# Mutations in a nanobody against a *Methanobrevibacter* KEOPS complex subunit

Target, a KEOPS complex subunit from *Methanobrevibacter*: MKIKGKIYLDYKNAESAKLVHDSLEIDNENYLQSELKENKIIYEINNEKLGTFLSTVDDLIASEIVVEKIIEHTDKEKVLYK

Starting nanobody, numbered sequentially along the chain: QVQLQESGGGLVQPGGSLRLSCAASGSVSSINLMGWYRQAPGKQRELVAAISSYGSTDYADSVKGRFTISRDNAKNTVYLQMNSLKPEDTAVYYCTAFSRRYITQYWGQGTQVTVSS

The two are predicted to dock like this:
């Protein structure tokens, strides 16, 4: 079985995208590749086992969520509408 | 797995400078991102600056041009040079780190910075 996936992530600006890309350091893994284009990151996942593919995707997304929270300036004022 | 210890906080006059340090210990080979948050009384914690292990950075708009984040990877230490300090910069400053290996964010205990006449 061969499994291929792509994940496209868009960020507010190129600085945020670069910081996320650099922080995830995923190019160390044989089944993951990444490409940084301005404010976008494209991940390509290739695997022969569905279980490993799914765990790779889960780890990538979990890592991105943590890093995005750190750098997104997520402390924007929350406007509560009644 | 990772412990963070801040230092360098204190009382400073408006227009003054301070340098914060944060040393990481434990599983330090896995730290991919370090940074600083701050929390003023009655406010939410906000990002101040972050730096990757490759040296890429991001700053809050309110501190751009006044604060500089830097990192010594050999010492697993992050620094925040704070210049032209204003009363609005008064807060507890927290060191934070992210480990890709453990998919975890870590926090320090915080150091008080007070900017007052």
């Amino acid at each position: 079985m061969k499994i291929k996936g792509k994940i496209y992530l868009d960020y507010k600006n190129a600085e945020s995208a670069k910081l996320v890309h650099d922080s995830l350091e995923i190019d160390n893994e044989n089944y993951l590749q990444s490409e940084l284009k301005e404010n976008k990151i494209i991940y390509e996942i290739n695997n022969e086992k569905l279980g490993t593919f799914l765990s790779t995707v889960d780890d990538l997304i979990a890592s991105e969520i943590v890093v995005e929270k750190i750098i997104e300036h997520t402390d924007k004022e929350k406007v509560l509408y009644k | 797995q990772v412990q963070l210890q801040e230092s360098g906080g204190g009382l400073v006059q408006p227009g003054g400078s301070l340098r914060l340090s944060c040393a990481a210990s434990g599983s330090v080979s896995s730290i991919n991102l370090m940074g600083w948050y701050r929390q003023a009384p009655g406010k939410q914690r906000e990002l101040v600056a972050a730096i990757s292990s490759y040296g890429s950075t991001d700053y809050a708009d309110s501190v751009k041009g006044r604060f500089t984040i830097s990192r010594d990877n050999a010492k697993n230490t992050v620094y925040l040079q704070m210049n032209s300090l204003k009363p609005e910069d008064t807060a507890v400053y927290y060191c934070t780190a992210f480990s890709r290996r453990y998919i975890t964010q870590y926090w320090g205990q915080g150091t008080q910075v007070t900017v007052s006449s």

All structures and effects on binding were computed, not measured.

## CDR3 and CDR1 against the target helices

The first variant carried F98V in CDR3, where the phenylalanine lay against Leu24, Ser63, Val66, Val67 and Ile70 of the target. It was predicted to come out far behind the starting design. No reliable complex was obtained, probably because valine was too short to fill this broad, largely nonpolar patch.

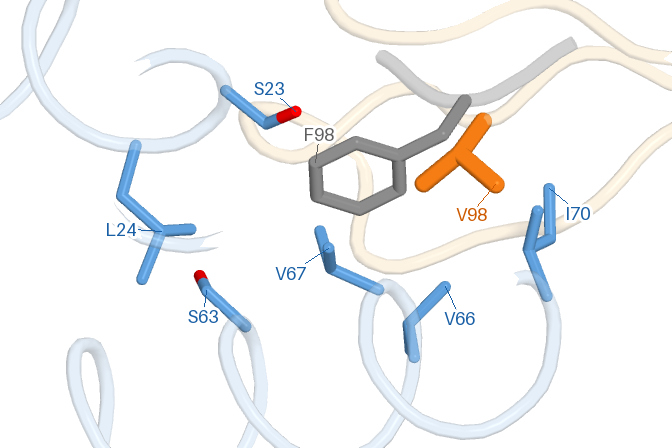
F98V beside target Leu24, Ser63, Val66, Val67 and Ile70, with the old side chain in gray, the new one in orange and target residues in blue. Throughout, dashed lines are the polar contacts of just the one model drawn; the discussion ignores those that don't recur across predictions.

R100L replaced a CDR3 arginine that hydrogen-bonded to target Ser63 and the Leu24 backbone, and also rested against Ile26. This variant was expected to bind much less tightly than the starting design, and could not be placed with confidence. Leucine offered nonpolar bulk, but the site may have needed the arginine's reach or charged tip.

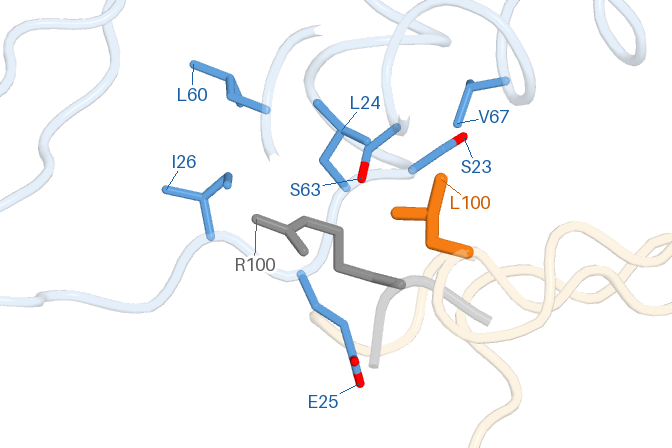
R100L near target Leu24, Ile26 and Ser63.

L33I + F98R altered both Phe98, on its nonpolar patch, and Leu33 of CDR1, which contacted target Leu19 and Ile70. The pair made predicted binding much weaker and left the binding mode uncertain. Burying a charge among nonpolar side chains was a plausible cause, although the share of L33I was unknown.

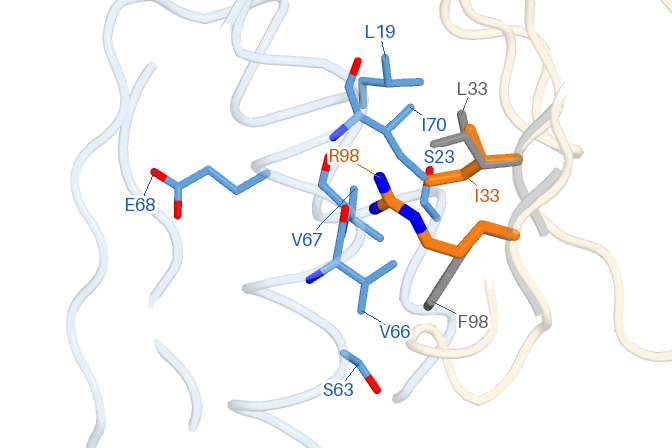
L33I + F98R laid onto the earlier design's pose, with target Leu19, Val66, Val67 and Ile70.

## CDR2 and the helix bearing target Asp22

I51V + Y54L changed two CDR2 residues: Ile51 only grazed target Leu19, while Tyr54 lay against target Asp22 and Glu25. The variant was predicted to come out ahead of the starting design and became the best design so far. Val51 remained peripheral, and Leu54 kept the Asp22 contact but not the one with Glu25. These contacts did not explain the gain, and neither mutation was tried alone.

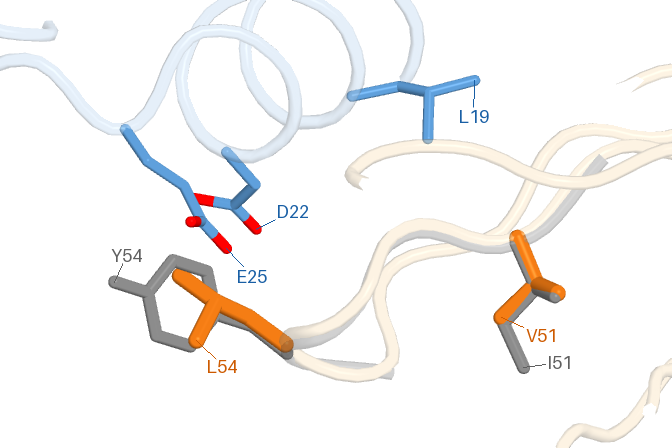
I51V + Y54L beside target Leu19, Asp22 and Glu25.

S52D + R100S replaced Ser52, which sat against target Asp22, and Arg100, with its hydrogen bonds to target Leu24 and Ser63. The variant was expected to bind far less tightly than the best design so far. No dependable structure emerged. Asp52 could have been repelled by the target's aspartate, and Ser100 lacked the arginine's length and charge, so either might have contributed.

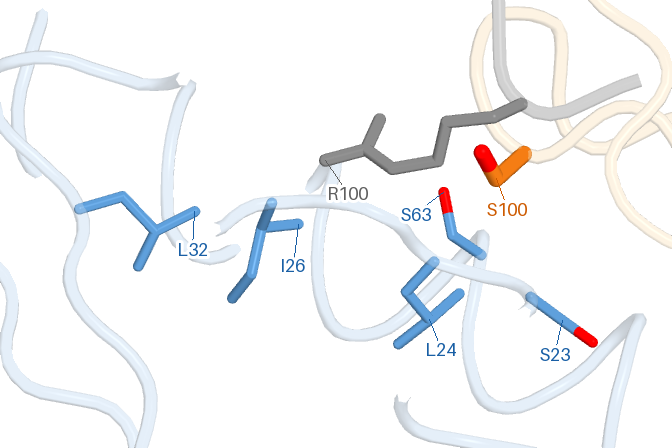
R100S, from S52D + R100S, laid onto the earlier design's pose near target Leu24, Ile26 and Ser63.

S52G removed the side chain that met target Asp22, and made predicted binding weaker. Gly52 only brushed target Leu19, Asp22 and Ser23. Binder Asn32 and Ser53 lost their hydrogen bonds to target Glu25, although new ones formed from Asn32 to the target's Ser23 backbone and from the binder's Leu54 backbone to target Asp22. The serine may have helped both by filling space and by steadying the loop.

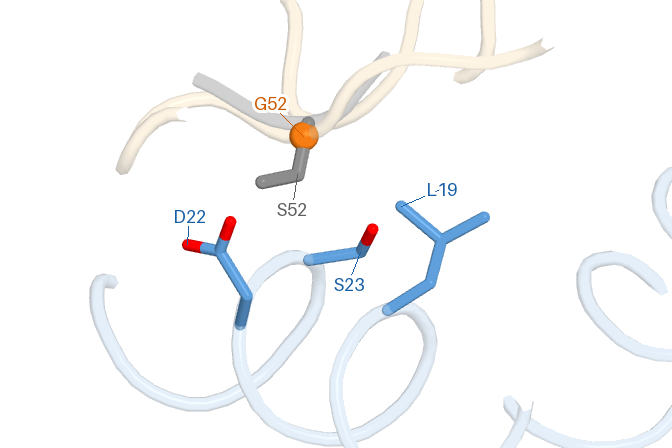
S52G beside target Leu19, Asp22 and Ser23.

D58I replaced a CDR2 aspartate that made only glancing contact with target Ser16, Leu19 and Ile71. It was predicted to come out ahead of the best design so far and was carried forward. Ile58 settled against those same residues. A branched hydrocarbon probably suited Leu19 and Ile71 better than a carboxylate, which is costly to strip of water.

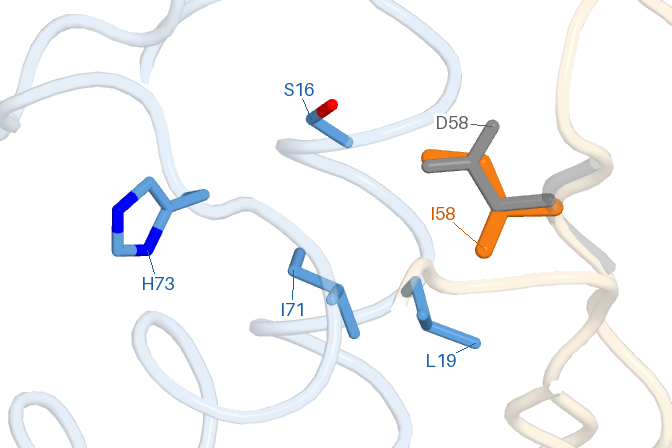
D58I among target Ser16, Leu19, Ile71 and His73.

## The nonpolar patch and the CDR2 face

F98G deleted the ring that covered target Leu24, Ser63, Val66, Val67 and Ile70. The variant was expected to bind much less tightly than the best design so far, and gave no credible complex. As with valine, the likely reason was an unfilled patch, perhaps compounded by a more flexible CDR3.

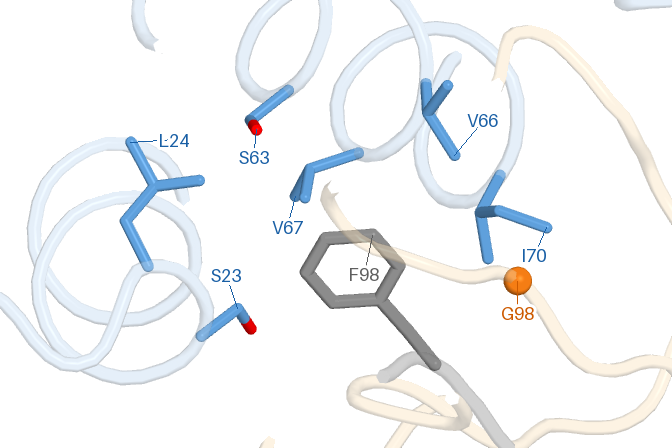
F98G near target Leu24, Ser63, Val66, Val67 and Ile70.

S56R replaced a CDR2 serine that lay against target Lys18 and hydrogen-bonded to target Asp22. It made predicted binding much weaker. Arg56 formed a salt bridge with Asp22, and binder Ser52 gained a hydrogen bond to that residue, but the new positive charge also sat close to Lys18. Repulsion, or the difficulty of fitting a long side chain here, apparently outweighed the added polar contacts.

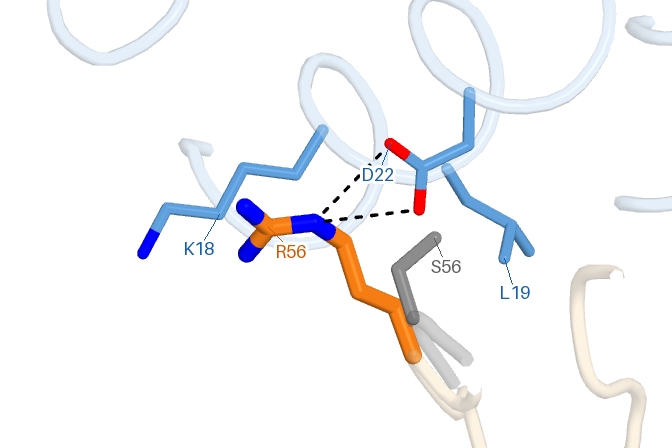
S56R beside target Lys18, Leu19 and Asp22.

S56L + I103N changed the same serine, bonded to target Asp22, together with Ile103 of CDR3, which touched target Asp59, Ala62 and Ser63. The variant was predicted to fall far behind the best design so far, and its placement was unreliable. Leucine could not supply the serine's hydrogen bond, and asparagine put a polar group at a packing position. Their effects could not be separated.

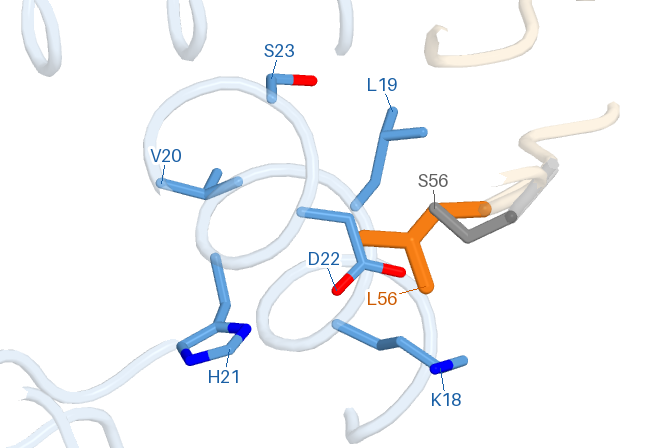
S56L, from S56L + I103N, laid onto the earlier design's pose near target Lys18 and Asp22.

A50V enlarged a CDR2 alanine that scarcely reached target Leu19. This variant was expected to bind more tightly and became the best design so far. Val50 made full contact with Leu19, probably filling a small gap. Elsewhere, binder Arg100 gained a salt bridge with target Asp59, and binder Asn32 traded its packing against target Ser23 for a hydrogen bond to Asp27. Binder Phe98 lost contact with target Leu24, and binder Tyr37 lost its hydrogen bond to the target's Lys69 backbone. The gain may therefore have reflected more than local packing.

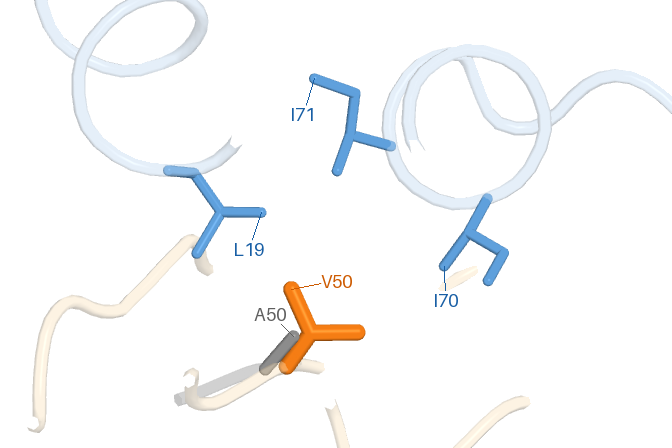
A50V beside target Leu19, Ile70 and Ile71.

L54E + I58D put acids in place of Leu54, which touched target Asp22, and Ile58, which now lay against target Glu15, Leu19 and Ile71. The pair made predicted binding much weaker. Glu54 came close to the like charge of target Glu25. Asp58 hydrogen-bonded to target His73 but no longer packed against Glu15 or Ile71, and binder Leu33 and Val50 lost contact with target Leu19. Both repulsion and poorer nonpolar packing probably mattered, the latter consistent with the earlier D58I result.

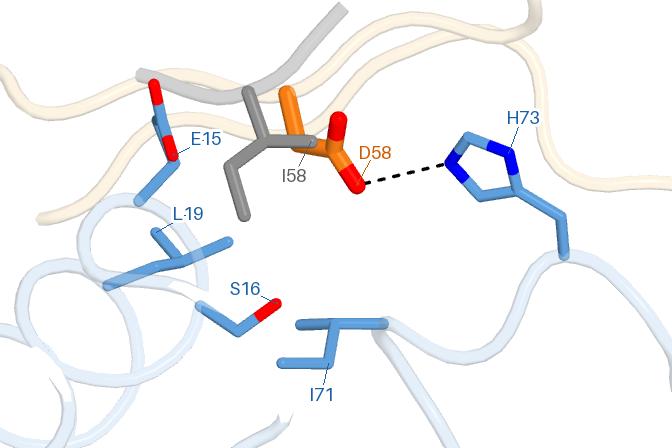
I58D, from L54E + I58D, among target Glu15, Leu19, Ile71 and His73.

## The CDR loops around target Leu24 to Asp27 and Asp59 to Ile70

R100K replaced an arginine that by then formed a salt bridge with target Asp59, hydrogen-bonded to target Asn28, Ser63 and the Leu24 backbone, and rested against target Asp27. The variant was predicted to come out about level with the best design so far, which kept its arginine. Lys100 retained only packing against Leu24, while binder Phe98 regained target Leu24 and binder Ile103 regained target Asp59. The arginine's particular bonds thus seemed dispensable. Given the leucine result, a long, positively charged side chain near these acidic residues may have mattered more.

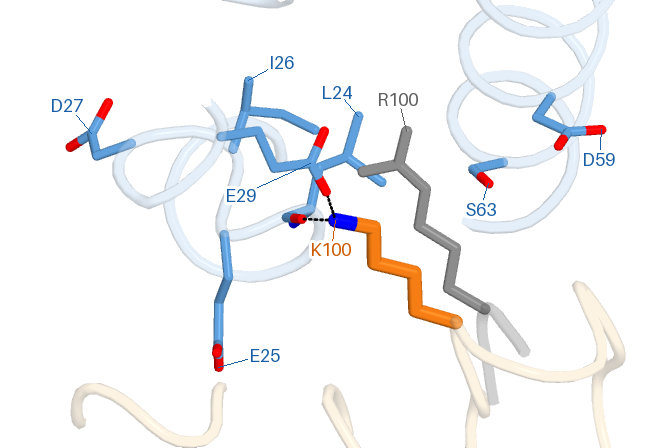
R100K near target Leu24, Asp27, Asp59 and Ser63.

F98I + R100A changed Phe98, on target Ser63, Val66, Val67 and Ile70, along with Arg100 and its polar network. The variant was expected to bind far less tightly than the best design so far. Among target residues, Ile98 reached only Val66 and Ile70, and Ala100 only Ser63. Binder Leu33 picked up target Ser23 and Val67, but framework Leu47 and CDR3 Gln105 lost target Ile71 and Ile70, respectively. Losing the ring and the charge probably both counted.

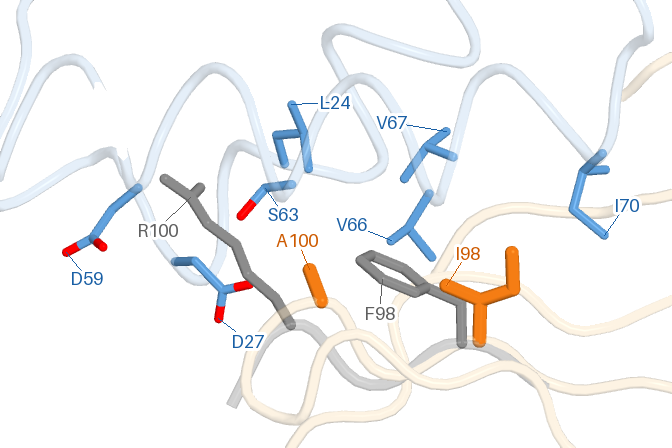
F98I + R100A with target Leu24, Asp59, Ser63, Val66, Val67 and Ile70.

S53D + L54I altered Ser53 of CDR2, which lightly touched target Asp22 and Ile26, and Leu54, which lay against Asp22. The pair made predicted binding weaker. Asp53 stayed at the margin, while Ile54 added contact with target Ile26. Another negative charge near target Asp22 may have been unfavorable, but the contacts gave no clear explanation.

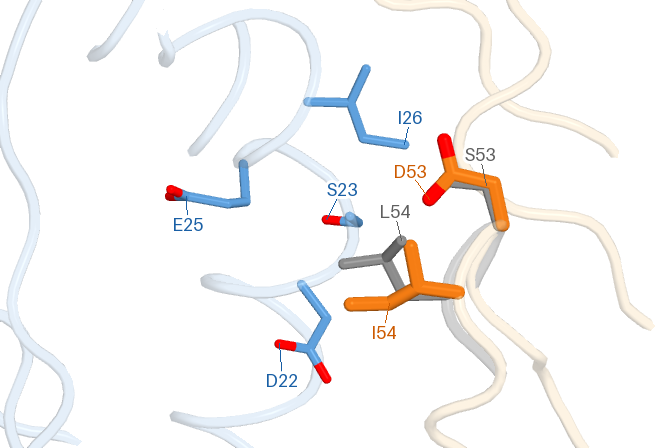
S53D + L54I beside target Asp22, Ser23, Glu25 and Ile26.

S53V + I103L changed the same marginal serine and Ile103, which at this stage packed only against target Ala62. The variant was predicted to come out ahead of the best design so far, and both mutations were kept. Val53 skimmed target Asp22, Ser23 and Ile26, and Leu103 still met Ala62. With contacts so little changed, the source of the gain remained unclear.

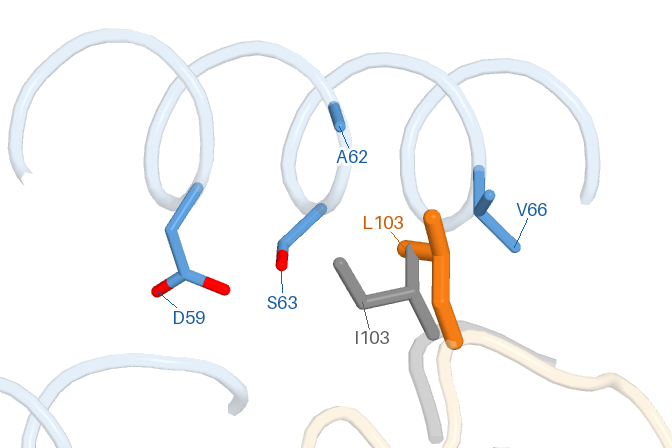
I103L, from S53V + I103L, near target Asp59, Ala62, Ser63 and Val66.

L33F + R100I replaced Leu33, against target Leu19 and Ile70, and Arg100, paired with target Asp59. The variant was expected to bind much less tightly than the best design so far, and no convincing complex was found. Removing the positive charge fitted the earlier losses at position 100, though the larger Phe33 could also have crowded the interface.

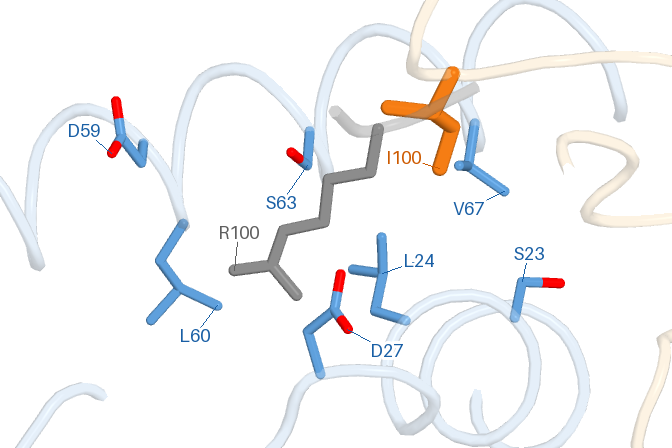
R100I, from L33F + R100I, near target Leu24, Asp27, Asp59 and Ser63.

## The interface as a whole

The best design overall carried A50V + I51V + S53V + Y54L + D58I + I103L. It was predicted to bind far better than the starting design, and its interface was modelled with confidence.

Final nanobody: QVQLQESGGGLVQPGGSLRLSCAASGSVSSINLMGWYRQAPGKQRELVAVVSVLGSTIYADSVKGRFTISRDNAKNTVYLQMNSLKPEDTAVYYCTAFSRRYLTQYWGQGTQVTVSS

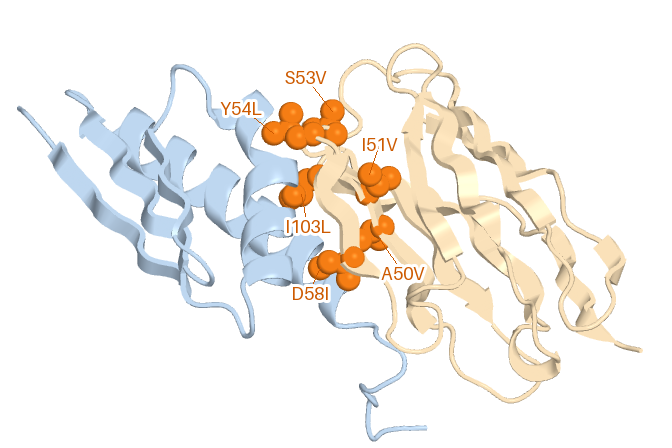
The final complex, with the target in pale blue, the binder in pale orange and the side chains that differ from the start as orange spheres.

The predictions favored nonpolar cover over the target's helices. In CDR3, this meant a large ring at position 98 on target Val66, Val67 and Ile70, where every replacement tried was part of a much poorer variant. In CDR2, it meant Val50 on target Leu19 and Ile58 on target Leu19 and Ile71, each supported by a single mutation. Binder Leu33, Tyr37, Leu47 and Gln105 completed the cover around target Ile70 and Ile71, but were never varied alone.

At the polar sites, the predictions favored arginine or lysine at binder position 100, near target Asp27 and Asp59, and small serines at positions 52 and 56, against target Asp22. Aliphatic residues at binder positions 51, 53, 54 and 103 were supported only as parts of paired mutations.

The predictions argued against shrinking binder Phe98, removing the charge at position 100, using glycine at 52, and placing a bulky positive side chain at 56 beside target Lys18. They also disfavored aspartate at 58, and every variant that added an acid at positions 52 to 54, facing target Asp22 and Glu25, fared worse, though always with a second mutation present.